# Reading a nanobody interface on a ribonuclease P protein, one mutation at a time

Target, the ribonuclease P protein component from a Flavobacteriales bacterium (possibly one domain of it): MSKHTFGKSHRLKSKKQIEWLFVEGNSFIEFPLRVVWLCTEATESSVQIAFSISKKSLPKAVHRNHVKRLLRDSYRRQNQALKSMVHEKGKQLQMMFIFLDKQLWKYHDLDNKISVTLKRLQEEL

Binder, the starting nanobody and first incumbent: QVKLEESGGGLVQAGRSLRLSCAASEHFSSFYFMGWFRQAPGKERESVAVINIVKDRISYADSVKGRFTISRDNAKKTLYLQMNSLKPEDTAVYYCAALSKSDPAKLSWGQGTQVTVSS

A model of the two together, with the target as the first chain:
Amino acid sequence: MSKHTFGKSHRLKSKKQIEWLFVEGNSFIEFPLRVVWLCTEATESSVQIAFSISKKSLPKAVHRNHVKRLLRDSYRRQNQALKSMVHEKGKQLQMMFIFLDKQLWKYHDLDNKISVTLKRLQEEL
Amino acid sequence: QVKLEESGGGLVQAGRSLRLSCAASEHFSSFYFMGWFRQAPGKERESVAVINIVKDRISYADSVKGRFTISRDNAKKTLYLQMNSLKPEDTAVYYCAALSKSDPAKLSWGQGTQVTVSS
Repeated sequence: MSKHTFGKSHRLKSKKQIEWLFVEGNSFIEFPLRVVWLCTEATESSVQIAFSISKKSLPKAVHRNHVKRLLRDSYRRQNQALKSMVHEKGKQLQMMFIFLDKQLWKYHDLDNKISVTLKRLQEEL
Repeated sequence: QVKLEESGGGLVQAGRSLRLSCAASEHFSSFYFMGWFRQAPGKERESVAVINIVKDRISYADSVKGRFTISRDNAKKTLYLQMNSLKPEDTAVYYCAALSKSDPAKLSWGQGTQVTVSS
């Protein structure tokens, strides 16, 4: 399946995009994740993502960075079907995965939750 | 602070039904989400049924679709979970939780109510 994204980064980078996502986006919870997402028409298809962990959830930065790394790695391993669907539909997908738990999770359990979350996103598109 | 109090748990035979209730201290209009979650021994907590209050949209875990129904009474500030055709696999502590608009970075949790389904 083609991954062509006409020069655009896969990461959600702009503060304006993030703020707009929270205002205009759709949302669901697949605990421990809240997913906020917006799918729009675009001249070139893209999938952009950000990961967020609140200080209220995990006060220590080392724990937040650890969880963020695990989520990012799991997403990168499993995102091909979602990217292909977005490309086939000629859309732009912007999303944020927000970690809601106060405890660290094992990679295997987070990886399973990412899998379920990505399947659910494909059903929502 | 949002206060949530679950009730209605208990021991029940497989194939039977239970109805859980959750009384909230605030009107539901102050939440982004409200729902039911569960945790079985040795398992991570999982979503069971969640209402997106803003969009008035309900979602269910695949394992409970067609058997469980979430509903609410806004005037009573009470959330319900009707659990039909219960299975031993549904045995867990069930939690009510809400994501408040005033603190949208973490869920507020109830104390939980035990549901035990015997074969």

Numbering runs sequentially along each chain shown, not by an antibody scheme. The target protein partners with a catalytic RNA that trims tRNA precursors.

The site on the target is mixed. A helix offers I18, F22 and V23, and a neighboring strand carries N26, S27, F28 and I29. F31 and R34 follow, the latter positively charged. Around them lie K56 and S57 in one loop, L100, D101, K102 and W105 in another, and the helix residues D109, R120 and E124. Greasy patches therefore sit beside charges of both signs.

No experiment stands behind any effect on binding reported here: structures and outcomes alike are computed.

## L99Y

L99 sits in CDR3 of the binder. What happens when this greasy side chain becomes a larger aromatic one with a hydroxyl?

Prediction: L99Y is a far poorer predicted binder, and the incumbent stays. L99 rests against the target's R34; with Y99, the model finds no arrangement it can trust. The extra bulk may not fit here.

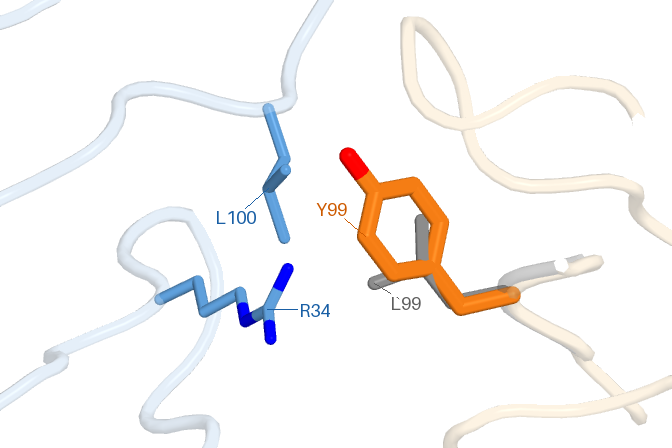
L99Y laid onto the incumbent's pose, with the old side chain gray, the new one orange and target residues R34 and L100 blue. Here and below, any dashes link polar atoms that lie close in one sampled model; some don't hold up in repeat predictions, and the text doesn't count them.

## N52L

N52 is in CDR2. How does the incumbent respond when this polar residue becomes a greasy one of similar size?

Prediction: N52L is predicted to weaken binding greatly, so N52 is kept. The N52 side chain hydrogen-bonds to the backbone of the target's S27. L52 cannot form such a bond, which may be why no dependable pose emerges.

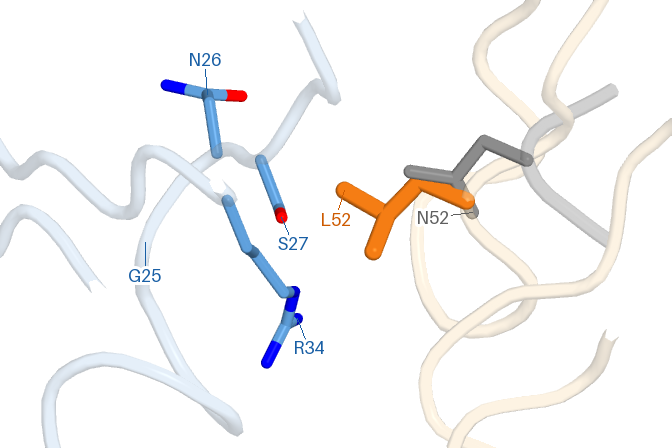
Close-up of N52L with target residues G25, N26, S27 and R34.

## F33M

F33 belongs to CDR1. Does a flexible, non-aromatic side chain serve as well as the phenyl ring?

Prediction: the predicted effect is strongly negative, and F33 remains. In the incumbent, F33 lies against S27, F28, I29 and R34 of the target. M33 leaves the model without a reliable pose, perhaps because it lacks a flat ring.

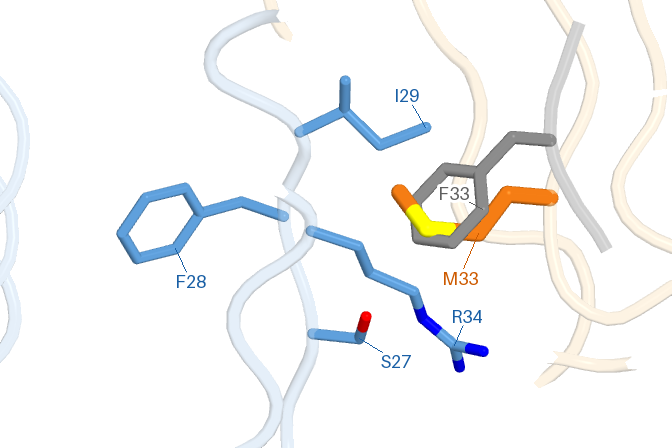
Close-up of F33M with target residues S27, F28, I29 and R34.

## R57P with L99R

Two mutations arrive together: R57P in CDR2 and L99R in CDR3. One removes a positive charge from the binder and the other adds one. Where does that leave the pair?

Prediction: predicted affinity is much lower, and neither mutation is carried forward. R57 forms a salt bridge with the target's E124, while L99 packs against R34. Both contacts lose their footing as the modelled pose becomes unreliable. R99 would bring like charge toward R34, a plausible problem, but the pair cannot show which mutation does the harm.

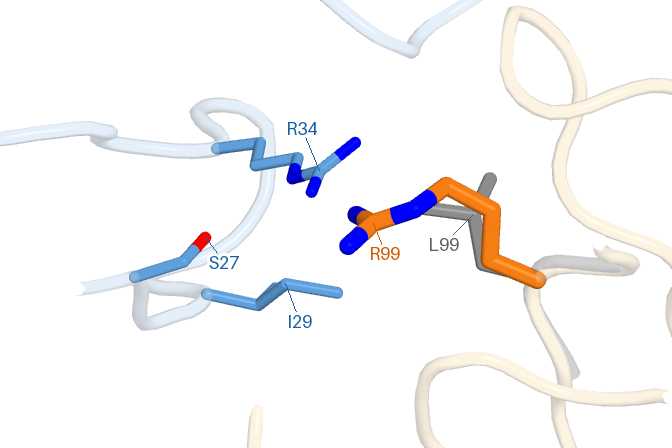
L99R laid onto the incumbent's pose, with target residues S27, I29 and R34.

## S100E

S100 is the CDR3 neighbor of L99. What does swapping its small polar side chain for a longer, negatively charged one do?

Prediction: S100E is a better predicted binder and becomes the incumbent. Neither S100 nor E100 keeps a steady contact with the target, so the contacts do not explain the gain.

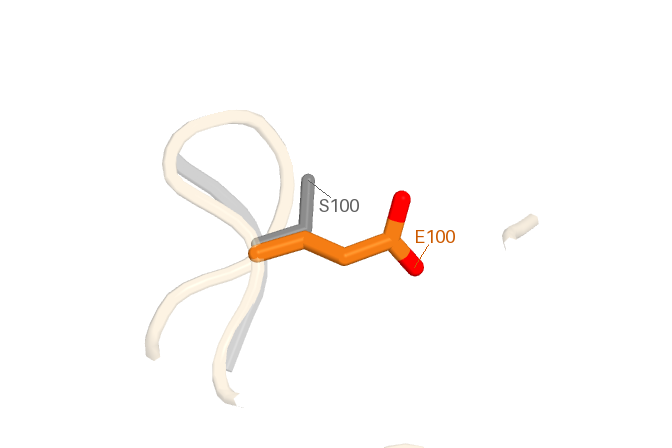
Close-up of S100E, with no target residue near enough to be drawn.

## F33W

Back in CDR1, F33 is now exchanged for the largest aromatic residue. Is more ring better?

Prediction: F33W is predicted to weaken binding severely, and the incumbent keeps F33. The phenyl ring's contacts with S27, F28, I29 and R34 give way to an untrustworthy pose. W33 is aromatic but bulkier, so size is a reasonable suspect.

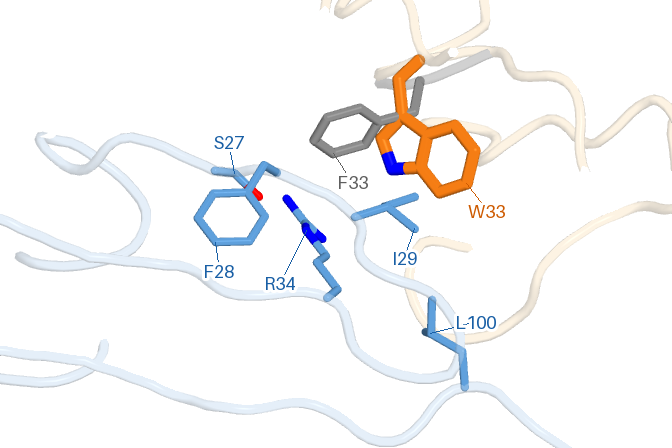
F33W laid onto the incumbent's pose, with target residues S27, F28, I29, R34 and L100.

## N52D with K55R

Both mutations fall in CDR2. N52D adds a negative charge at nearly constant size, and K55R keeps a positive one. Can the loop absorb them?

Prediction: predicted affinity is lower, though the pose survives, and the incumbent is unchanged. N52's hydrogen bond to the S27 backbone disappears, leaving D52 only grazing that residue. Meanwhile R55 gains a hydrogen bond to the backbone of G25, and the binder's P104 makes one to R34 through its own backbone. The lost bond may outweigh these gains, but the mutations are not separated here.

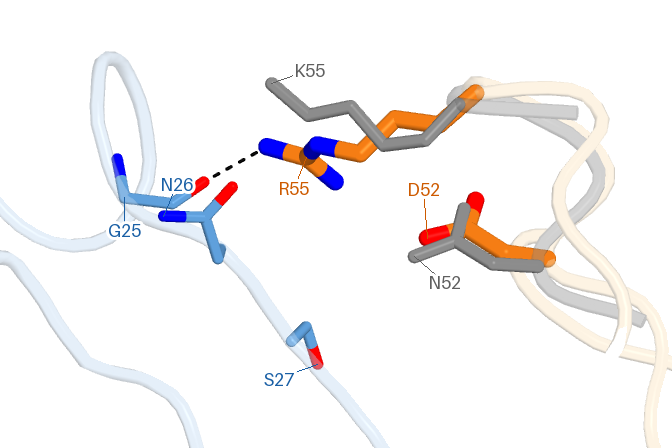
Close-up of N52D and K55R with target residues G25, N26 and S27.

## Y32F with N52F

Y32F, in CDR1, removes a hydroxyl; N52F, in CDR2, replaces a polar side chain with a greasy ring. What do they do together?

Prediction: the predicted effect is strongly negative, and both original residues stay. Y32 has only a marginal contact with R34, whereas N52 holds the S27 backbone. F52 cannot replace that hydrogen bond with its side chain, a likely cost, although this pair alone does not assign the blame.

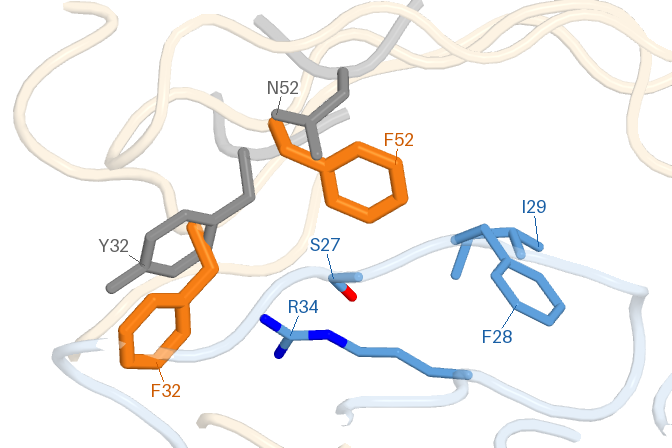
Close-up of Y32F and N52F with target residues S27, F28, I29 and R34.

## F33H with A105Y

F33H puts a smaller, more polar ring in CDR1, while A105Y puts a large aromatic side chain in CDR3. Does the incumbent gain or lose?

Prediction: this mutant is a better predicted binder, and both mutations join the incumbent. H33 keeps contact with S27, F28 and I29 and adds a hydrogen bond to S27. A105's backbone hydrogen bond to S57 is lost, but Y105 reaches the greasy F22 and I98. Y32 also settles on R34, and P104 gains a backbone hydrogen bond to it. The new polar and greasy contacts plausibly help, with credit shared between the mutations.

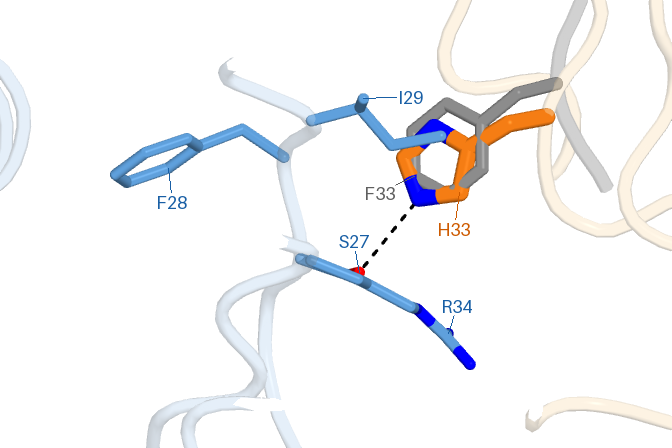
Close-up of F33H with target residues S27, F28, I29 and R34.

## V50L with L107V

Here V50L enlarges a greasy side chain in CDR2 while L107V trims one in CDR3. Is the exchange neutral?

Prediction: predicted affinity is much lower, and V50 and L107 are retained. V50 touches the target's I29, and L107 packs against F31 and L100; neither contact survives in a dependable pose. Greasiness is preserved, so shape may matter, but which mutation hurts is unresolved.

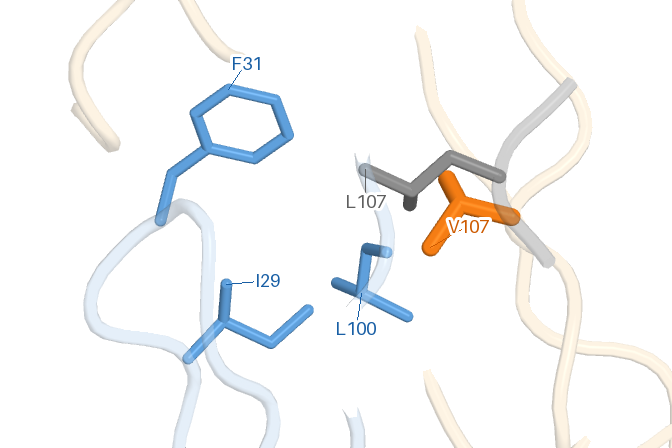
Close-up of L107V with target residues I29, F31 and L100.

## K55R

Now K55R is made alone in CDR2, keeping the positive charge. What does it contribute by itself?

Prediction: predicted affinity is essentially unchanged, and the incumbent keeps K55. K55 lies against N26; R55 hydrogen-bonds to N26 and to the backbone of E24 and G25. These extra bonds bring no predicted benefit. That makes N52D the likelier source of the earlier pair's loss, though the incumbent has since changed.

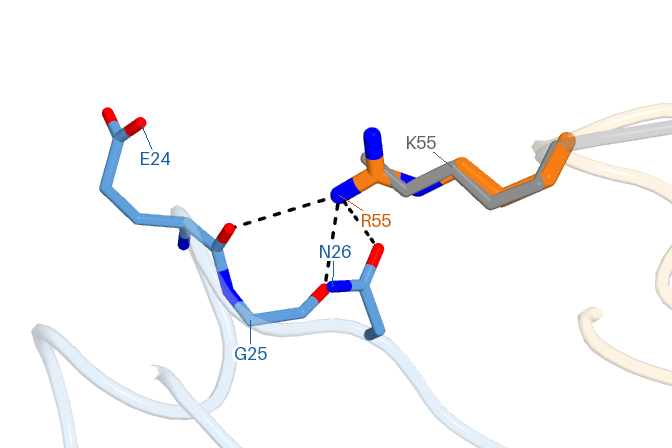
Close-up of K55R with target residues E24, G25 and N26.

## K106Y

K106 is in CDR3. What follows when its positively charged chain becomes a neutral aromatic one?

Prediction: K106Y is predicted to strengthen binding, and it enters the incumbent. K106 packs against K56, another positive residue. Y106 covers K56, S57 and K102 and hydrogen-bonds to K102. Removing like charge from a lysine-rich patch while adding a ring is a plausible reason. Nearby, H33 also touches R34 and Y105 reaches M96.

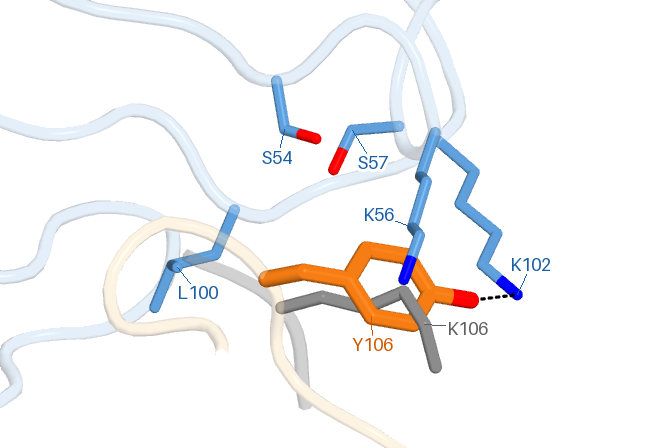
Close-up of K106Y with target residues S54, K56, S57, L100 and K102.

## H33W with L107K

H33W enlarges the CDR1 ring, and L107K places a positive charge in CDR3. How does the incumbent take both?

Prediction: the mutant is a far poorer predicted binder, and neither mutation is kept. H33's hydrogen bond to S27 and its packing are no longer reliably modelled, nor is L107's contact with F31 and L100. W33 also fared badly when it replaced F33, so its bulk is suspect again; a charged K107 against greasy residues may add to the trouble.

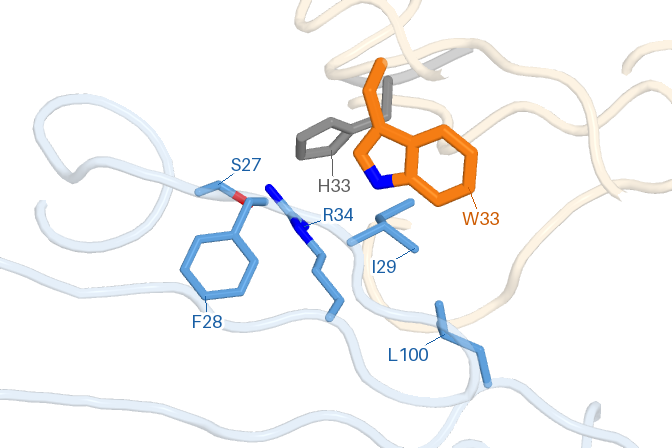
H33W laid onto the incumbent's pose, with target residues S27, F28, I29, R34 and L100.

## R57G

R57G strips a CDR2 position of its whole side chain. How much does the incumbent depend on it?

Prediction: there is no meaningful change in predicted affinity, and R57 stays. Its salt bridge with E124 vanishes, as do H33's contact with R34 and V50's with I29. This salt bridge, exposed to water or otherwise offset, seems to add little.

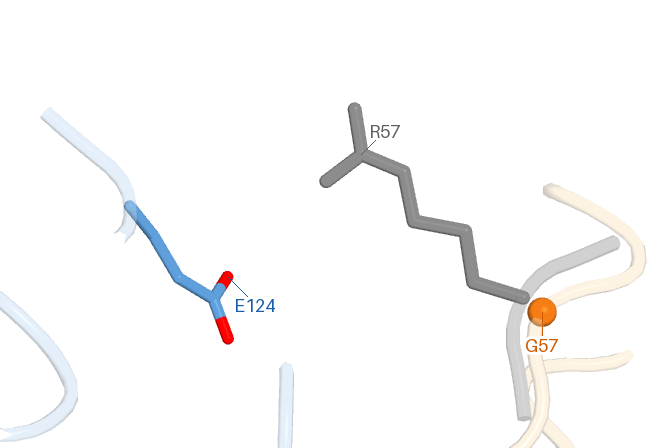
Close-up of R57G with target residue E124.

## Y32V with L99Y

Y32V removes a ring from CDR1 as L99Y adds one to CDR3. Can the two compensate?

Prediction: the predicted effect is strongly negative, and the incumbent holds. Y32 packs against F22 and R34, and L99 against R34, but no trustworthy pose retains these contacts. L99Y alone was already very damaging in the starting design, so it may suffice; the role of Y32V stays open.

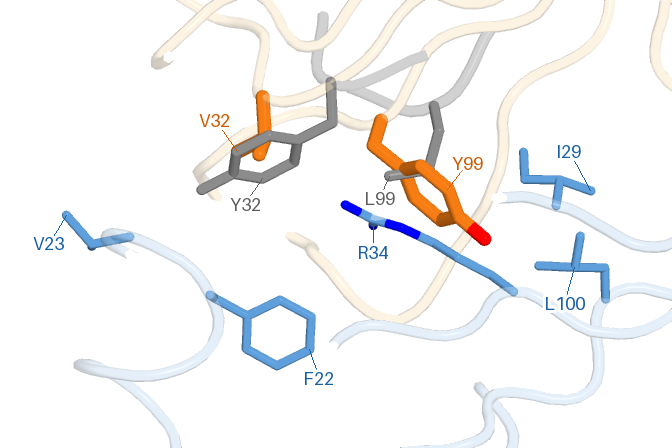
Close-up of Y32V and L99Y with target residues F22, V23, I29, R34 and L100.

## H33V

H33V replaces the CDR1 ring with a small greasy side chain. What is the ring worth?

Prediction: H33V is predicted to weaken binding, plainly but not drastically, so H33 remains. V33 keeps only I29, losing the hydrogen bond to S27 and the packing on S27, F28 and R34. Y32 and F37 also lose contacts, with R34 and I29 respectively. A small, nonpolar side chain probably cannot cover this surface.

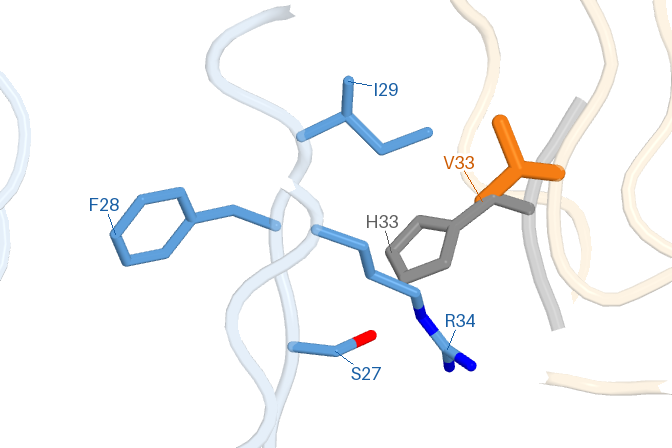
Close-up of H33V with target residues S27, F28, I29 and R34.

## Y32F

Y32F removes only a hydroxyl from CDR1. Does the incumbent notice?

Prediction: predicted affinity holds steady, and Y32 is kept. F32 still packs against R34 but loses F22. The hydroxyl appears dispensable, which also shifts suspicion for the earlier Y32F and N52F pair toward N52F.

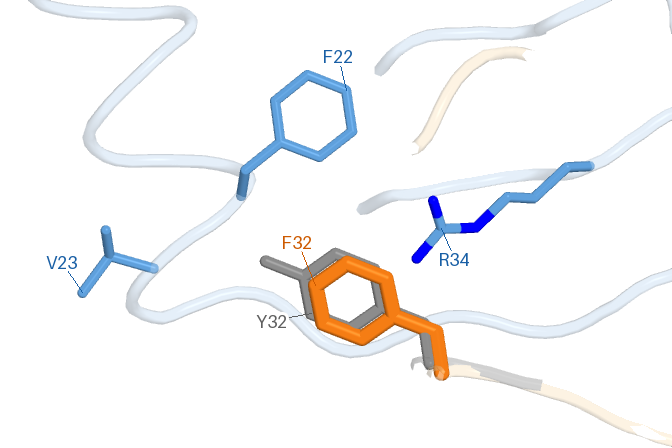
Close-up of Y32F with target residues F22, V23 and R34.

## Y32D

Y32D trades the same CDR1 ring for a short, negatively charged side chain. Can charge stand in for aromatic contact?

Prediction: the outcome is about level with the incumbent, which keeps Y32. D32 forms a salt bridge with R34 in place of packing on F22 and R34. H33 loses its hydrogen bond to S27 and its contacts with F28 and R34. Attraction between opposite charges may offset those losses.

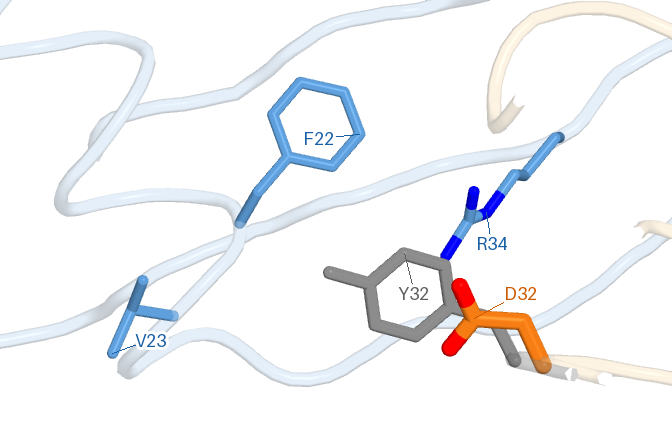
Close-up of Y32D with target residues F22, V23 and R34.

## The overall best design

The best design carries S100E, F33H, A105Y and K106Y, and its predicted affinity is far higher than the starting design's: QVKLEESGGGLVQAGRSLRLSCAASEHFSSFYHMGWFRQAPGKERESVAVINIVKDRISYADSVKGRFTISRDNAKKTLYLQMNSLKPEDTAVYYCAALEKSDPYYLSWGQGTQVTVSS

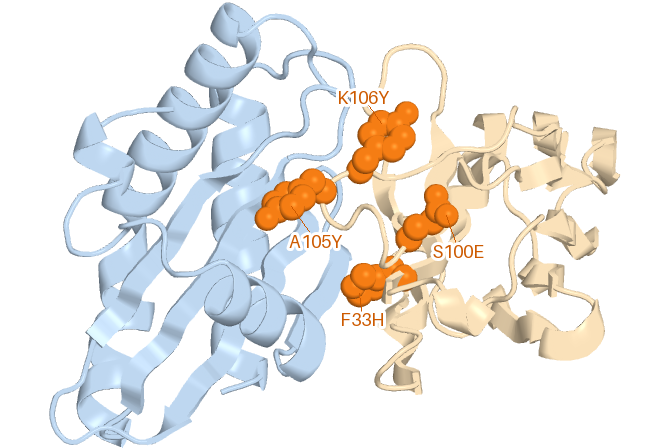
The whole final complex, with the target pale blue, the binder pale orange and the side chains that differ from the start as orange spheres.

## What this target wants from a binder

The predictions favor a compact ring at binder position 33, over S27, F28 and I29. F works and H sits in the best design, while M, W and V do worse, W across two backgrounds. Position 52 favors N, whose side chain holds the S27 backbone; L fails alone, and F and D fare poorly in pairs. At 99, L suits the space beside R34. Y fails there, and R fails in a pair.

Against the lysines K56 and K102, the predictions favor Y over K at 106. A large aromatic residue at 105 appears useful against F22, M96 and I98, but its gain arrives together with F33H. E100 helps for reasons the contacts do not reveal.

Other positions are more forgiving. Y, F and D perform alike at 32, R matches K at 55, and R57 can become G despite losing its salt bridge. V50 and L107 are best left greasy and unchanged for now, since their mutations are tested only in pairs. Above all, the predictions warn against oversized side chains at 33 and 99, and against giving up the polar side chain at 52.